The site on this NlpC/P60 domain-containing protein poses a mixed chemical problem. Much of it is loop, rich in glycine, proline and serine, with little side-chain bulk to grip, while a neighboring helical stretch presents arginine and leucine. The binder, a 118-residue nanobody, has to accommodate both surfaces. Every structure and binding outcome described here is computed, not measured.

Target sequence: MSWNKQVAISYLRTHALGRSHSECARFTRLAILAGGVDIGSPNSHYAKDYGANLIRAGFSEVPPGSMLLPGDVAVIQPYPGGNGIGHMTMYDGMTWISDFVQSGMYPGPGYRRLHPSFKIYRMN

Starting nanobody: QVQLVESGGGLVQPGGSLRLSCAASGFTFSSYSMNWYRQVPGQGLEWVTSIKPDGSTKYADSVKGRFTVSRDNPKSTVSLQMNSLKPEDTGVYYCMAFNLNNPEDEHWGQGTQVTVSS

A model of the two together, with the target as the first chain:
């Protein structure tokens, strides 16, 4: 089964909503599935917990400071005072897309102010 | 127009107390989680405490047992009682309203200065 990041990106571009509906993990997972890889979901179903799923499916962590490539997936930890879910999103070469088209990797004001930790995952 | 206005900051001696208040308008206050953050000079923004719509609370370890958060939904206010204040508590305290179902639906106040000094 071949990974096709362009199909995954196209899935997100076609399905993205006009604003967040707290579905970032499901949309990103379904995009990756459309691209040919089934990452499953963690027991929590929370975006913050998807790193292990990505690794088991054959994604690798991208070293900090590396250039982003289309198809890269960010898993962002929650910040205190938020909803506790974290965030998962895919880079399309220009911006980040999850259940909505984001203005940057951090999906909202709290993320942009608090800069919680994140990891980038890539499958070649 | 959404507004969050903090008040009650000031200068206090170590060991003293202050009560901060945050008045909210322009949104359905009772459905939002309310938070206090503080900006310590030379450091990033630090979370202090949260109070959910159902009244449940969480506190940063550095303030547990000394600070108490409360909310008054009919008055659209959240309060922070700060006791046994230490110089380390010095900073600008921000009120933040957060919609648990929409991470982009959050609002920040302008802050109130708290200074704990001899």
């Amino acid at each position: 089964m071949s990974w096709n990041k362009q199909v995954a990106i196209s899935y997100l571009r076609t399905h993205a909503l006009g604003r967040s509906h707290s579905e970032c993990a499901r949309f990103t997972r379904l995009a990756i599935l459309a691209g040919g890889v089934d990452i499953g979901s963690p027991n929590s179903h929370y975006a913050k917990d998807y790193g292990a799923n990505l690794i088991r499916a054959g994604f690798s962590e991208v070293p900090p400071g590396s250039m982003l490539l289309p198809g890269d997936v960010a898993v962002i930890q929650p910040y205190p005072g938020g909803n506790g879910i974290g965030h998962m999103t895919m880079y399309d070469g220009m911006t980040w897309i999850s259940d909505f088209v984001q203005s940057g990797m951090y999906p909202g004001p709290g993320y942009r102010r608090l800069h919680p930790s994140f990891k980038i995952y890539r499958m070649n | 127009q959404v507004q969050l206005v903090e008040s009650g900051g000031g200068l206090v001696q170590p060991g003293g107390s202050l009560r901060l208040s945050c008045a909210a308008s322009g949104f359905t206050f009772s459905s939002y989680s309310m938070n206090w953050y503080r900006q310590v000079p030379g450091q990033g923004l630090e979370w202090v405490t949260s109070i959910k719509p159902d009244g449940s609370t969480k506190y940063a370890d550095s303030v547990k047992g000394r600070f108490t958060v409360s909310r008054d939904n009919p008055k659209s206010t959240v309060s922070l009682q700060m006791n046994s204040l230490k110089p380390e508590d010095t900073g600008v305290y921000y009120c933040m309203a957060f919609n648990l179902n929409n991470p982009e639906d959050e609002h920040w106040g302008q802050g109130t200065q708290v200074t704990v000094s001899s």

Numbering is sequential along each chain and follows no antibody scheme. In the starting model, the binder's CDR3 loop runs across target Ser20, Ser22, Tyr79, Asn83, Phe100 and Pro109. Its CDR1 meets target Gly81, and its framework covers target Pro80, Arg113 and Leu114. All replacements are in the binder, and each design is built on and compared with the baseline, the best design up to that point.

With aspartate in place of Glu106 in CDR3, predicted binding strength is far lower than for the baseline. Glu106 hydrogen-bonds to target Tyr79 and the Gly110 backbone and rests against Pro109, whereas the variant cannot be placed reliably on the target. Aspartate keeps the charge but is one methylene shorter, which suggests that these bonds depend on reach.

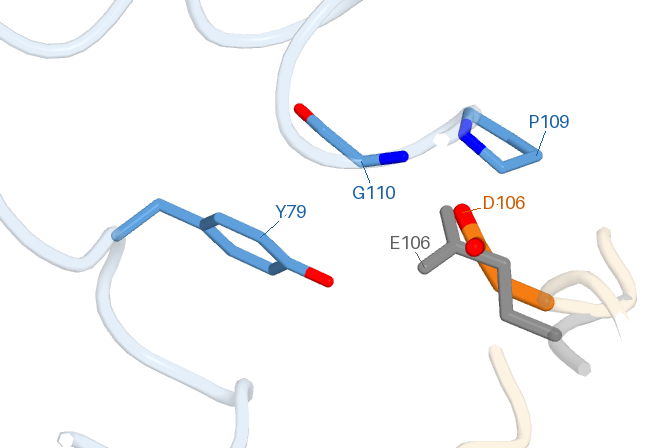
Aspartate in place of Glu106 beside target Tyr79, Pro109 and Gly110, with the old side chain in gray, the new one in orange and target residues in blue. These views use one predicted model apiece and draw its polar contacts as dashes; a bond that most other predictions lack is treated as absent in the text.

Introduced together into CDR3, asparagine in place of Leu100 and threonine in place of Asn101 leave modelled affinity about the same, and the baseline stands. Leu100 lies against target Asn83, which the new asparagine only grazes. The hydrogen bond from the backbone of binder residue 101 to target Ser22 also disappears. Neither contact appears essential here.

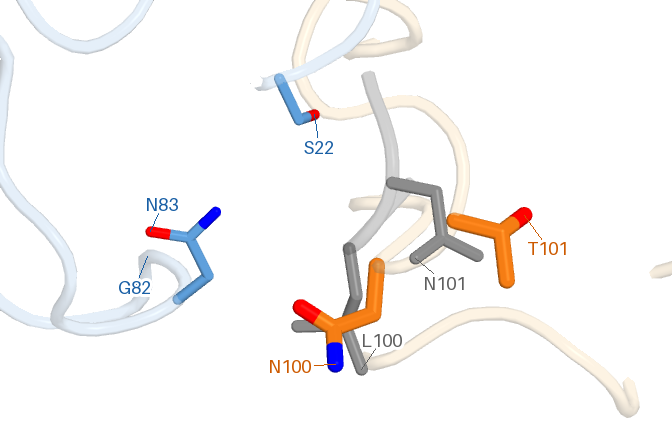
Asparagine in place of Leu100 and threonine in place of Asn101, with target Ser22, Gly82 and Asn83.

Alanine in place of Asn102, combined with methionine in place of Glu106, is predicted to hurt binding badly. No dependable complex emerges. Asn102 only brushes target Arg19, Ser20 and Ser22, so the likelier cause is methionine's lack of a carboxylate to bond with target Tyr79 and Gly110, although the pair does not isolate it.

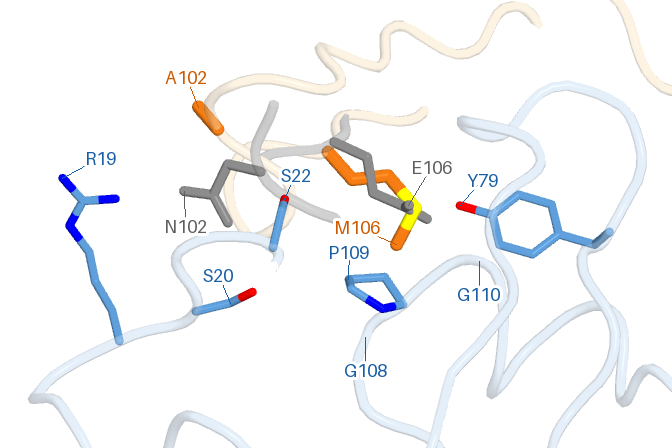
Alanine in place of Asn102 and methionine in place of Glu106, with target residues including Ser20, Tyr79 and Gly110.

For glutamine in place of Asn35 in CDR1 and arginine in place of Ser50 in CDR2, predicted affinity falls steeply. Asn35 sits against target Gly81 and hydrogen-bonds to its backbone, and Ser50 is at the fringe of the same glycine. The variant's position on the target is uncertain. Both new side chains are longer and may crowd this loop.

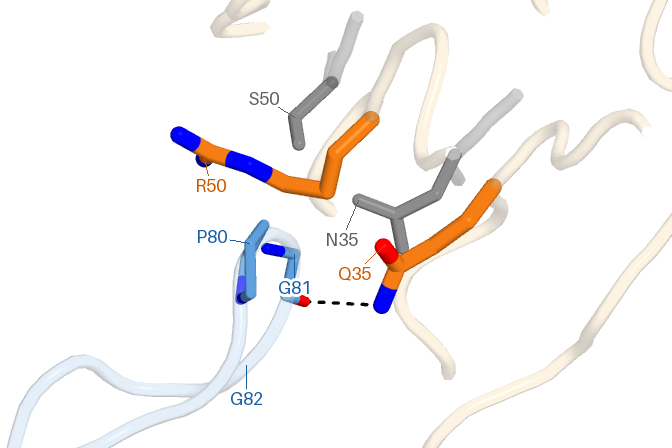
Glutamine in place of Asn35 and arginine in place of Ser50, with target Pro80, Gly81 and Gly82.

With phenylalanine in place of Asn35 and serine in place of Glu104, computed binding strength is far below the baseline, and the model settles on no convincing arrangement. Phenylalanine puts a rigid ring where a small amide bonds to target Gly81, and serine is probably too short to lean on target Phe100 as Glu104 does. Either could account for the loss.

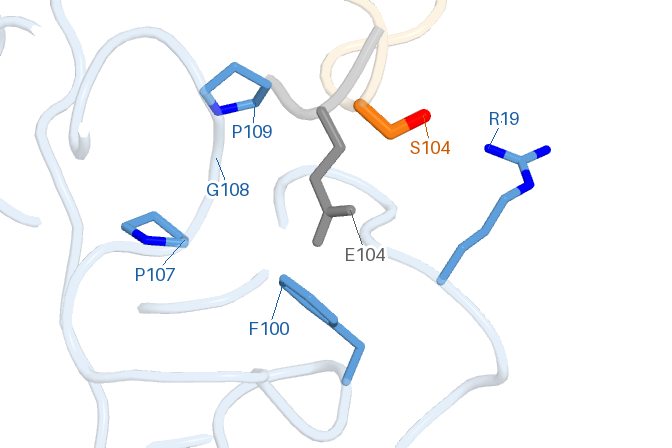
Serine in place of Glu104, with target residues including Phe100, Pro107 and Pro109.

Histidine in place of Ser33 in CDR1 and arginine in place of Phe98 in CDR3 give an improved predicted affinity, and this design becomes the baseline. Arg98 lies against target Gly82 and Asn83, as the phenylalanine did, and adds hydrogen bonds to the backbone of Gly81 and Gly82. Its guanidinium group is a natural donor for the exposed carbonyls of a glycine-rich loop. Residue 33 has no stable target contact before or after, so arginine is the more plausible contributor, though it is not tested alone.

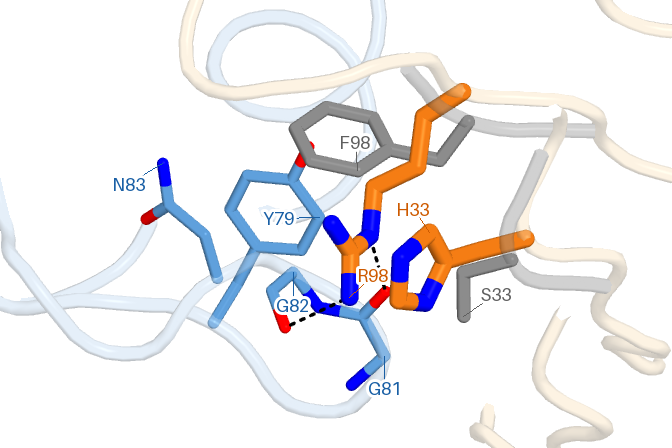
Histidine in place of Ser33 and arginine in place of Phe98, with target Tyr79, Gly81, Gly82 and Asn83.

Glycine in place of Asn101, with aspartate in place of Asn102, is predicted to help, and both are carried into a new baseline. Gly101 keeps the backbone hydrogen bond to target Ser22 while giving up the asparagine's bond to Asn83. Asp102 settles against target Ser20, which Asn102 only skimmed, and binder Glu104 gains a salt bridge to target Arg112. Glycine's flexibility may let the loop seat better, but the two effects cannot be separated.

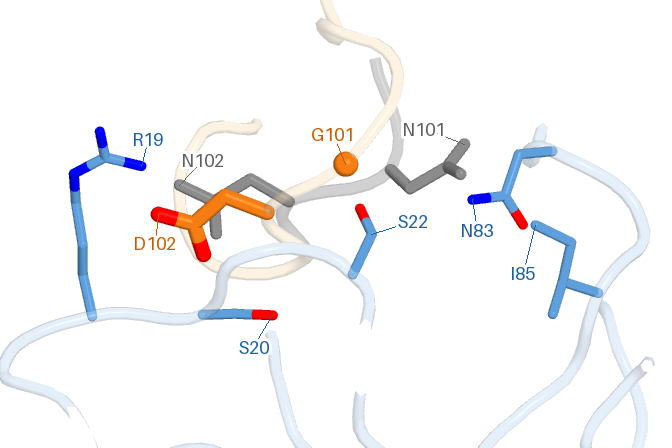
Glycine in place of Asn101 and aspartate in place of Asn102, with target residues including Ser20, Ser22 and Asn83.

For isoleucine in place of Leu100 and proline in place of Asp102, predicted affinity drops sharply. The loop shifts: the backbone of residue 100 bonds to target Ser22 instead of Asn83, and Pro102 meets target His21 instead of Ser20. Binder Gly101 loses its bond to Ser22, and binder Pro103 leaves target Ser20 and Pro107 for Arg19 and His21. Proline and a beta-branched residue both restrict the backbone, which may force this rearrangement.

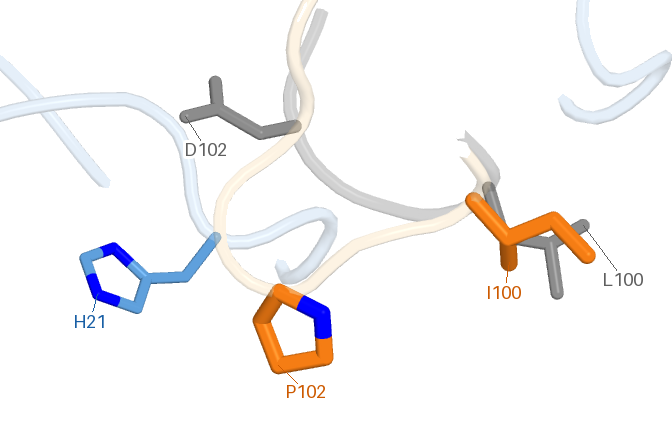
Isoleucine in place of Leu100 and proline in place of Asp102, with target His21.

With tyrosine alone in place of Asp102, modelled binding strength is far lower than for the baseline. The ring lies against target His21 instead of Ser20, and binder Leu100 loses its backbone bond to target Asn83. A large aromatic group apparently fits this part of the loop much less well than a compact polar one.

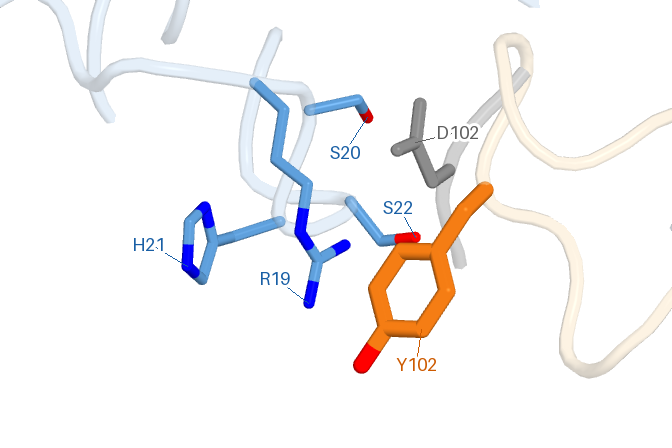
Tyrosine in place of Asp102, with target Arg19, Ser20, His21 and Ser22.

Asparagine in place of Asp102 and isoleucine in place of Pro103 roughly conserve predicted affinity and are not adopted. Ile103 covers the same target residues as proline (Ser20, Phe100, Pro107 and Tyr111) and adds a backbone hydrogen bond to Ser20, possibly through the amide hydrogen that proline lacks. Asn102 has only a loose hold on Ser20, and binder Leu100 and Gly101 lose their backbone bonds to the target. Gains and losses may cancel.

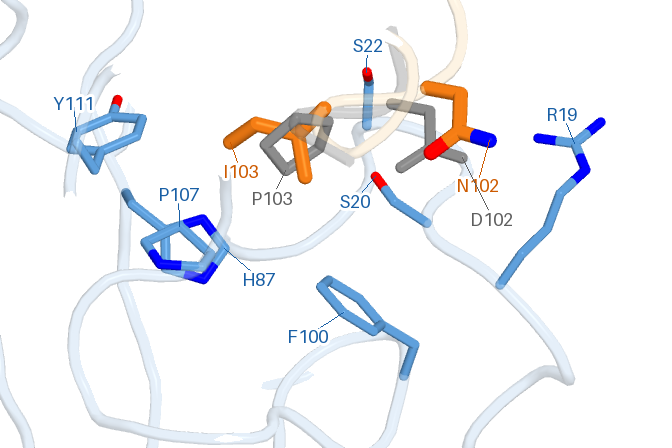
Asparagine in place of Asp102 and isoleucine in place of Pro103, with target residues including Ser20, Phe100, Pro107 and Tyr111.

Alanine in place of Gly101, together with arginine in place of Glu106, is expected to hurt binding severely. The variant has no well-defined position on the target. Alanine may constrain the backbone that bonds to target Ser22. More drastically, arginine puts a positive hydrogen-bond donor where glutamate bonds to target Tyr79 and Gly110, consistent with a need for an acceptor of the right length.

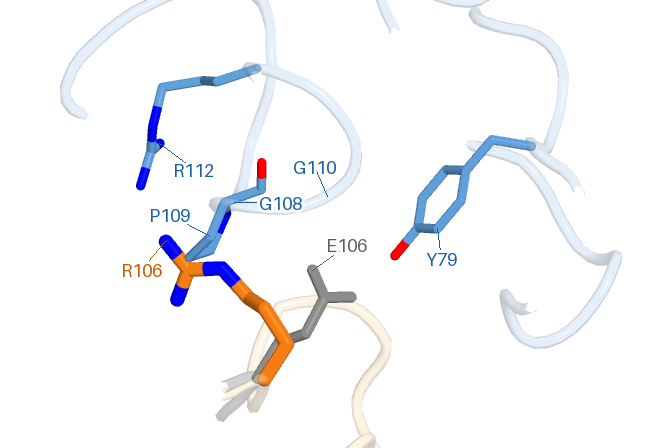
Arginine in place of Glu106, with target residues including Tyr79, Gly110 and Arg112.

For glycine in place of Asn99 in CDR3, predicted affinity goes up, making this design the baseline. The contacts do not explain the gain. Neither residue consistently touches the target, binder Leu100 loses its backbone bond to target Asn83, and binder Pro103 moves off target Ser20. Relief of strain within the loop is one possibility.

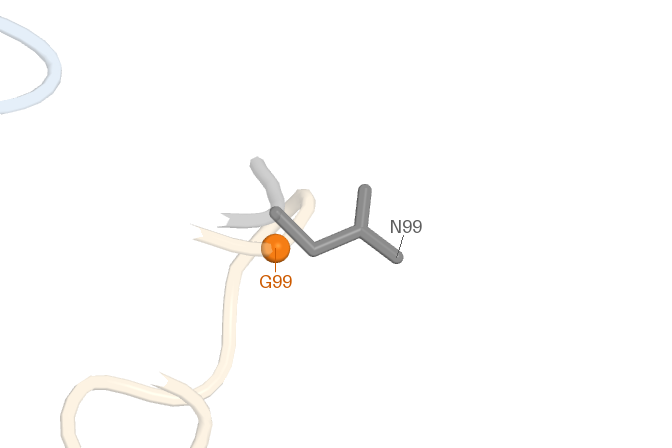
Glycine in place of Asn99, with no target residue close enough to be drawn.

With tyrosine in place of Asn35 and aspartate in place of Met96 at the base of CDR3, computed binding strength is lower than for the baseline. Tyr35 scarcely reaches target Gly81 and loses the hydrogen bond, while Asp96 gives up methionine's faint contact with target Tyr79 and Gly81. Binder Arg98 turns from target Gly82 and Asn83 to bond with Tyr79. The ring's bulk or the new charge could be drawing it out of position.

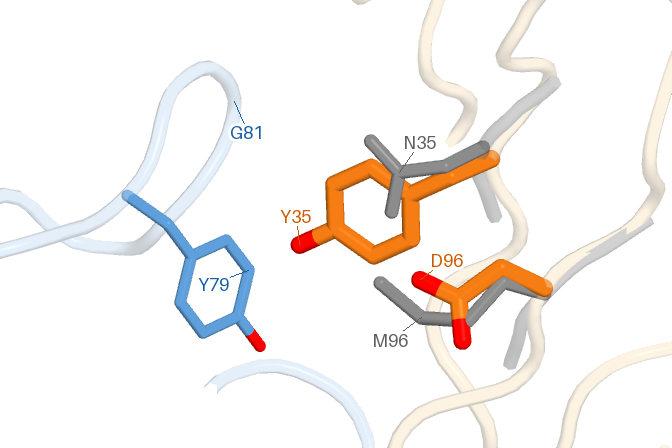
Tyrosine in place of Asn35 and aspartate in place of Met96, with target Tyr79 and Gly81.

Threonine in place of Arg98 and methionine in place of Pro103 leave predicted affinity heavily compromised, with no trustworthy model of the complex. Threonine is probably too short for arginine's bonds to target Gly81 and Gly82, and methionine substitutes a flexible chain for the ring resting on target Pro107. Since residue 103 accepts isoleucine in another design, losing arginine may matter more.

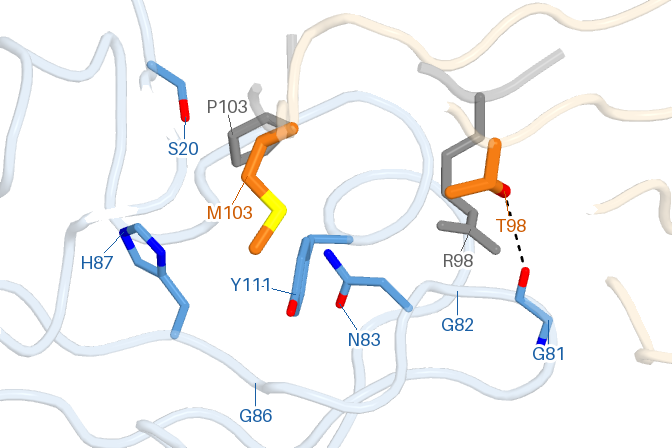
Threonine in place of Arg98 and methionine in place of Pro103, with target residues including Ser20, Gly81, Gly82 and Asn83.

Asparagine in place of Gly101, with tyrosine in place of Pro103, is predicted to hurt. Tyr103 spreads over target Ser20, Phe100, Pro107, Gly108 and Tyr111 and hydrogen-bonds to His87. However, residue 101 loses its bond to target Ser22, binder Asn35 its bond to Gly81, and binder Glu104 its salt bridge to Arg112. The wider local contact seems not to repay the disruption elsewhere.

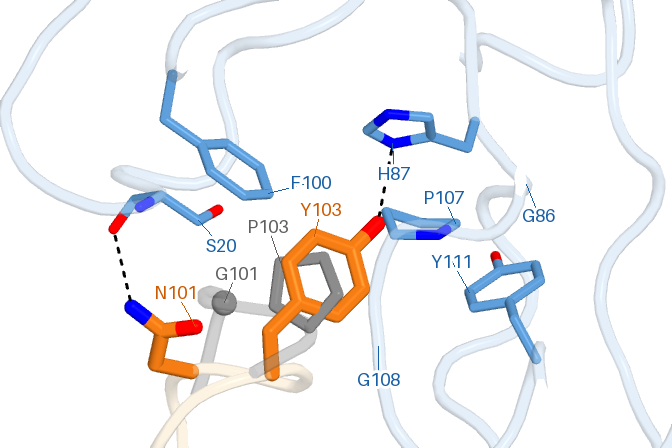
Asparagine in place of Gly101 and tyrosine in place of Pro103, with target residues including His87, Phe100, Pro107 and Tyr111.

For proline in place of Gly101 and glycine in place of Glu104, predicted affinity goes down substantially. The backbone of Pro101 bonds to target Asn83, leaving Ser22 to binder Asp102. Gly104 has no side chain to lean on target Phe100 or pair with Arg112, and binder Glu106 slips off target Pro109. A stiffer loop and the missing salt bridge could both contribute.

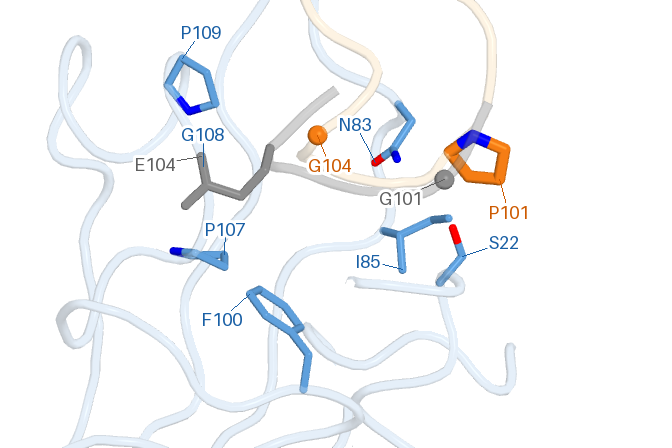
Proline in place of Gly101 and glycine in place of Glu104, with target residues including Ser22, Asn83 and Phe100.

With leucine in place of Asn35, modelled binding strength is about level with the baseline, which is retained. Leucine stays against target Gly81 but cannot form asparagine's hydrogen bond. The two have similar shapes, so fit may count for more than polarity here, in keeping with the poorer designs containing glutamine, phenylalanine or tyrosine.

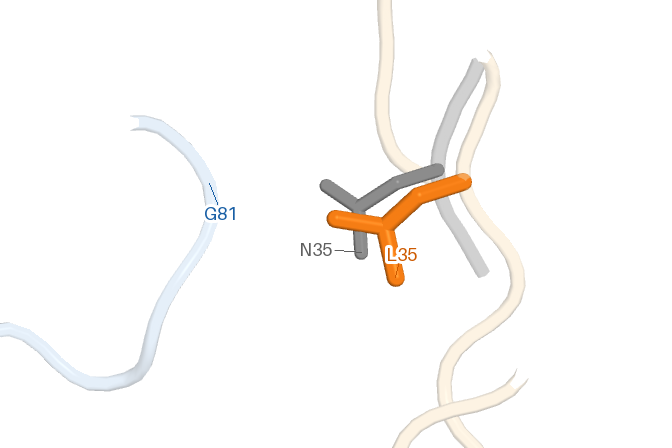
Leucine in place of Asn35, with target Gly81.

The best design overall carries histidine in place of Ser33, arginine in place of Phe98, glycine in place of both Asn99 and Asn101, and aspartate in place of Asn102. Its interface is modelled with confidence, and it is predicted to bind far better than the starting nanobody.

Final sequence: QVQLVESGGGLVQPGGSLRLSCAASGFTFSSYHMNWYRQVPGQGLEWVTSIKPDGSTKYADSVKGRFTVSRDNPKSTVSLQMNSLKPEDTGVYYCMARGLGDPEDEHWGQGTQVTVSS

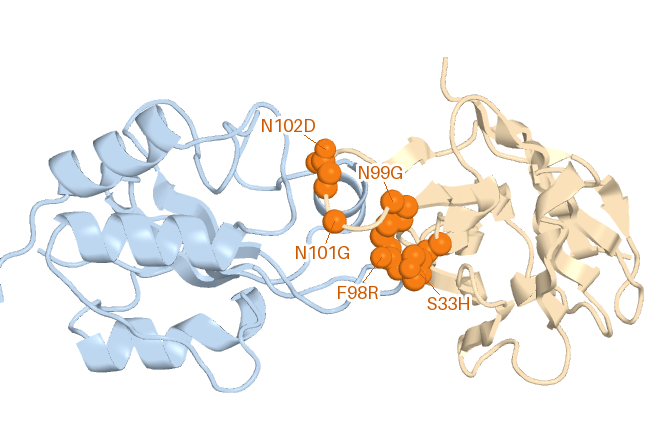
The whole final complex, with the target in pale blue, the binder in pale orange and side chains that differ from the start as orange spheres.

The predictions favor a binder that places long polar side chains against this target's backbone. Glutamate at binder position 106 reaches target Tyr79 and Gly110, and even shortening it to aspartate is costly. Arginine at 98 bonds to target Gly81 and Gly82, and glutamate at 104 lies on target Phe100 and pairs with Arg112, though the evidence for both comes from paired replacements. Binder framework residues Tyr37, Leu45, Trp47 and Trp108, which are never varied, supply bulky side chains over target Pro80, Arg113 and Leu114.

Elsewhere the models prefer compact residues in the binder: asparagine or leucine at 35, glycine at 99 and probably 101, aspartate or asparagine at 102, and proline or isoleucine at 103. They argue against tyrosine at 102 and, less certainly, against larger side chains at 35, tyrosine at 103, proline at 101 or 102, and removal of the charged side chains at 98 and 104.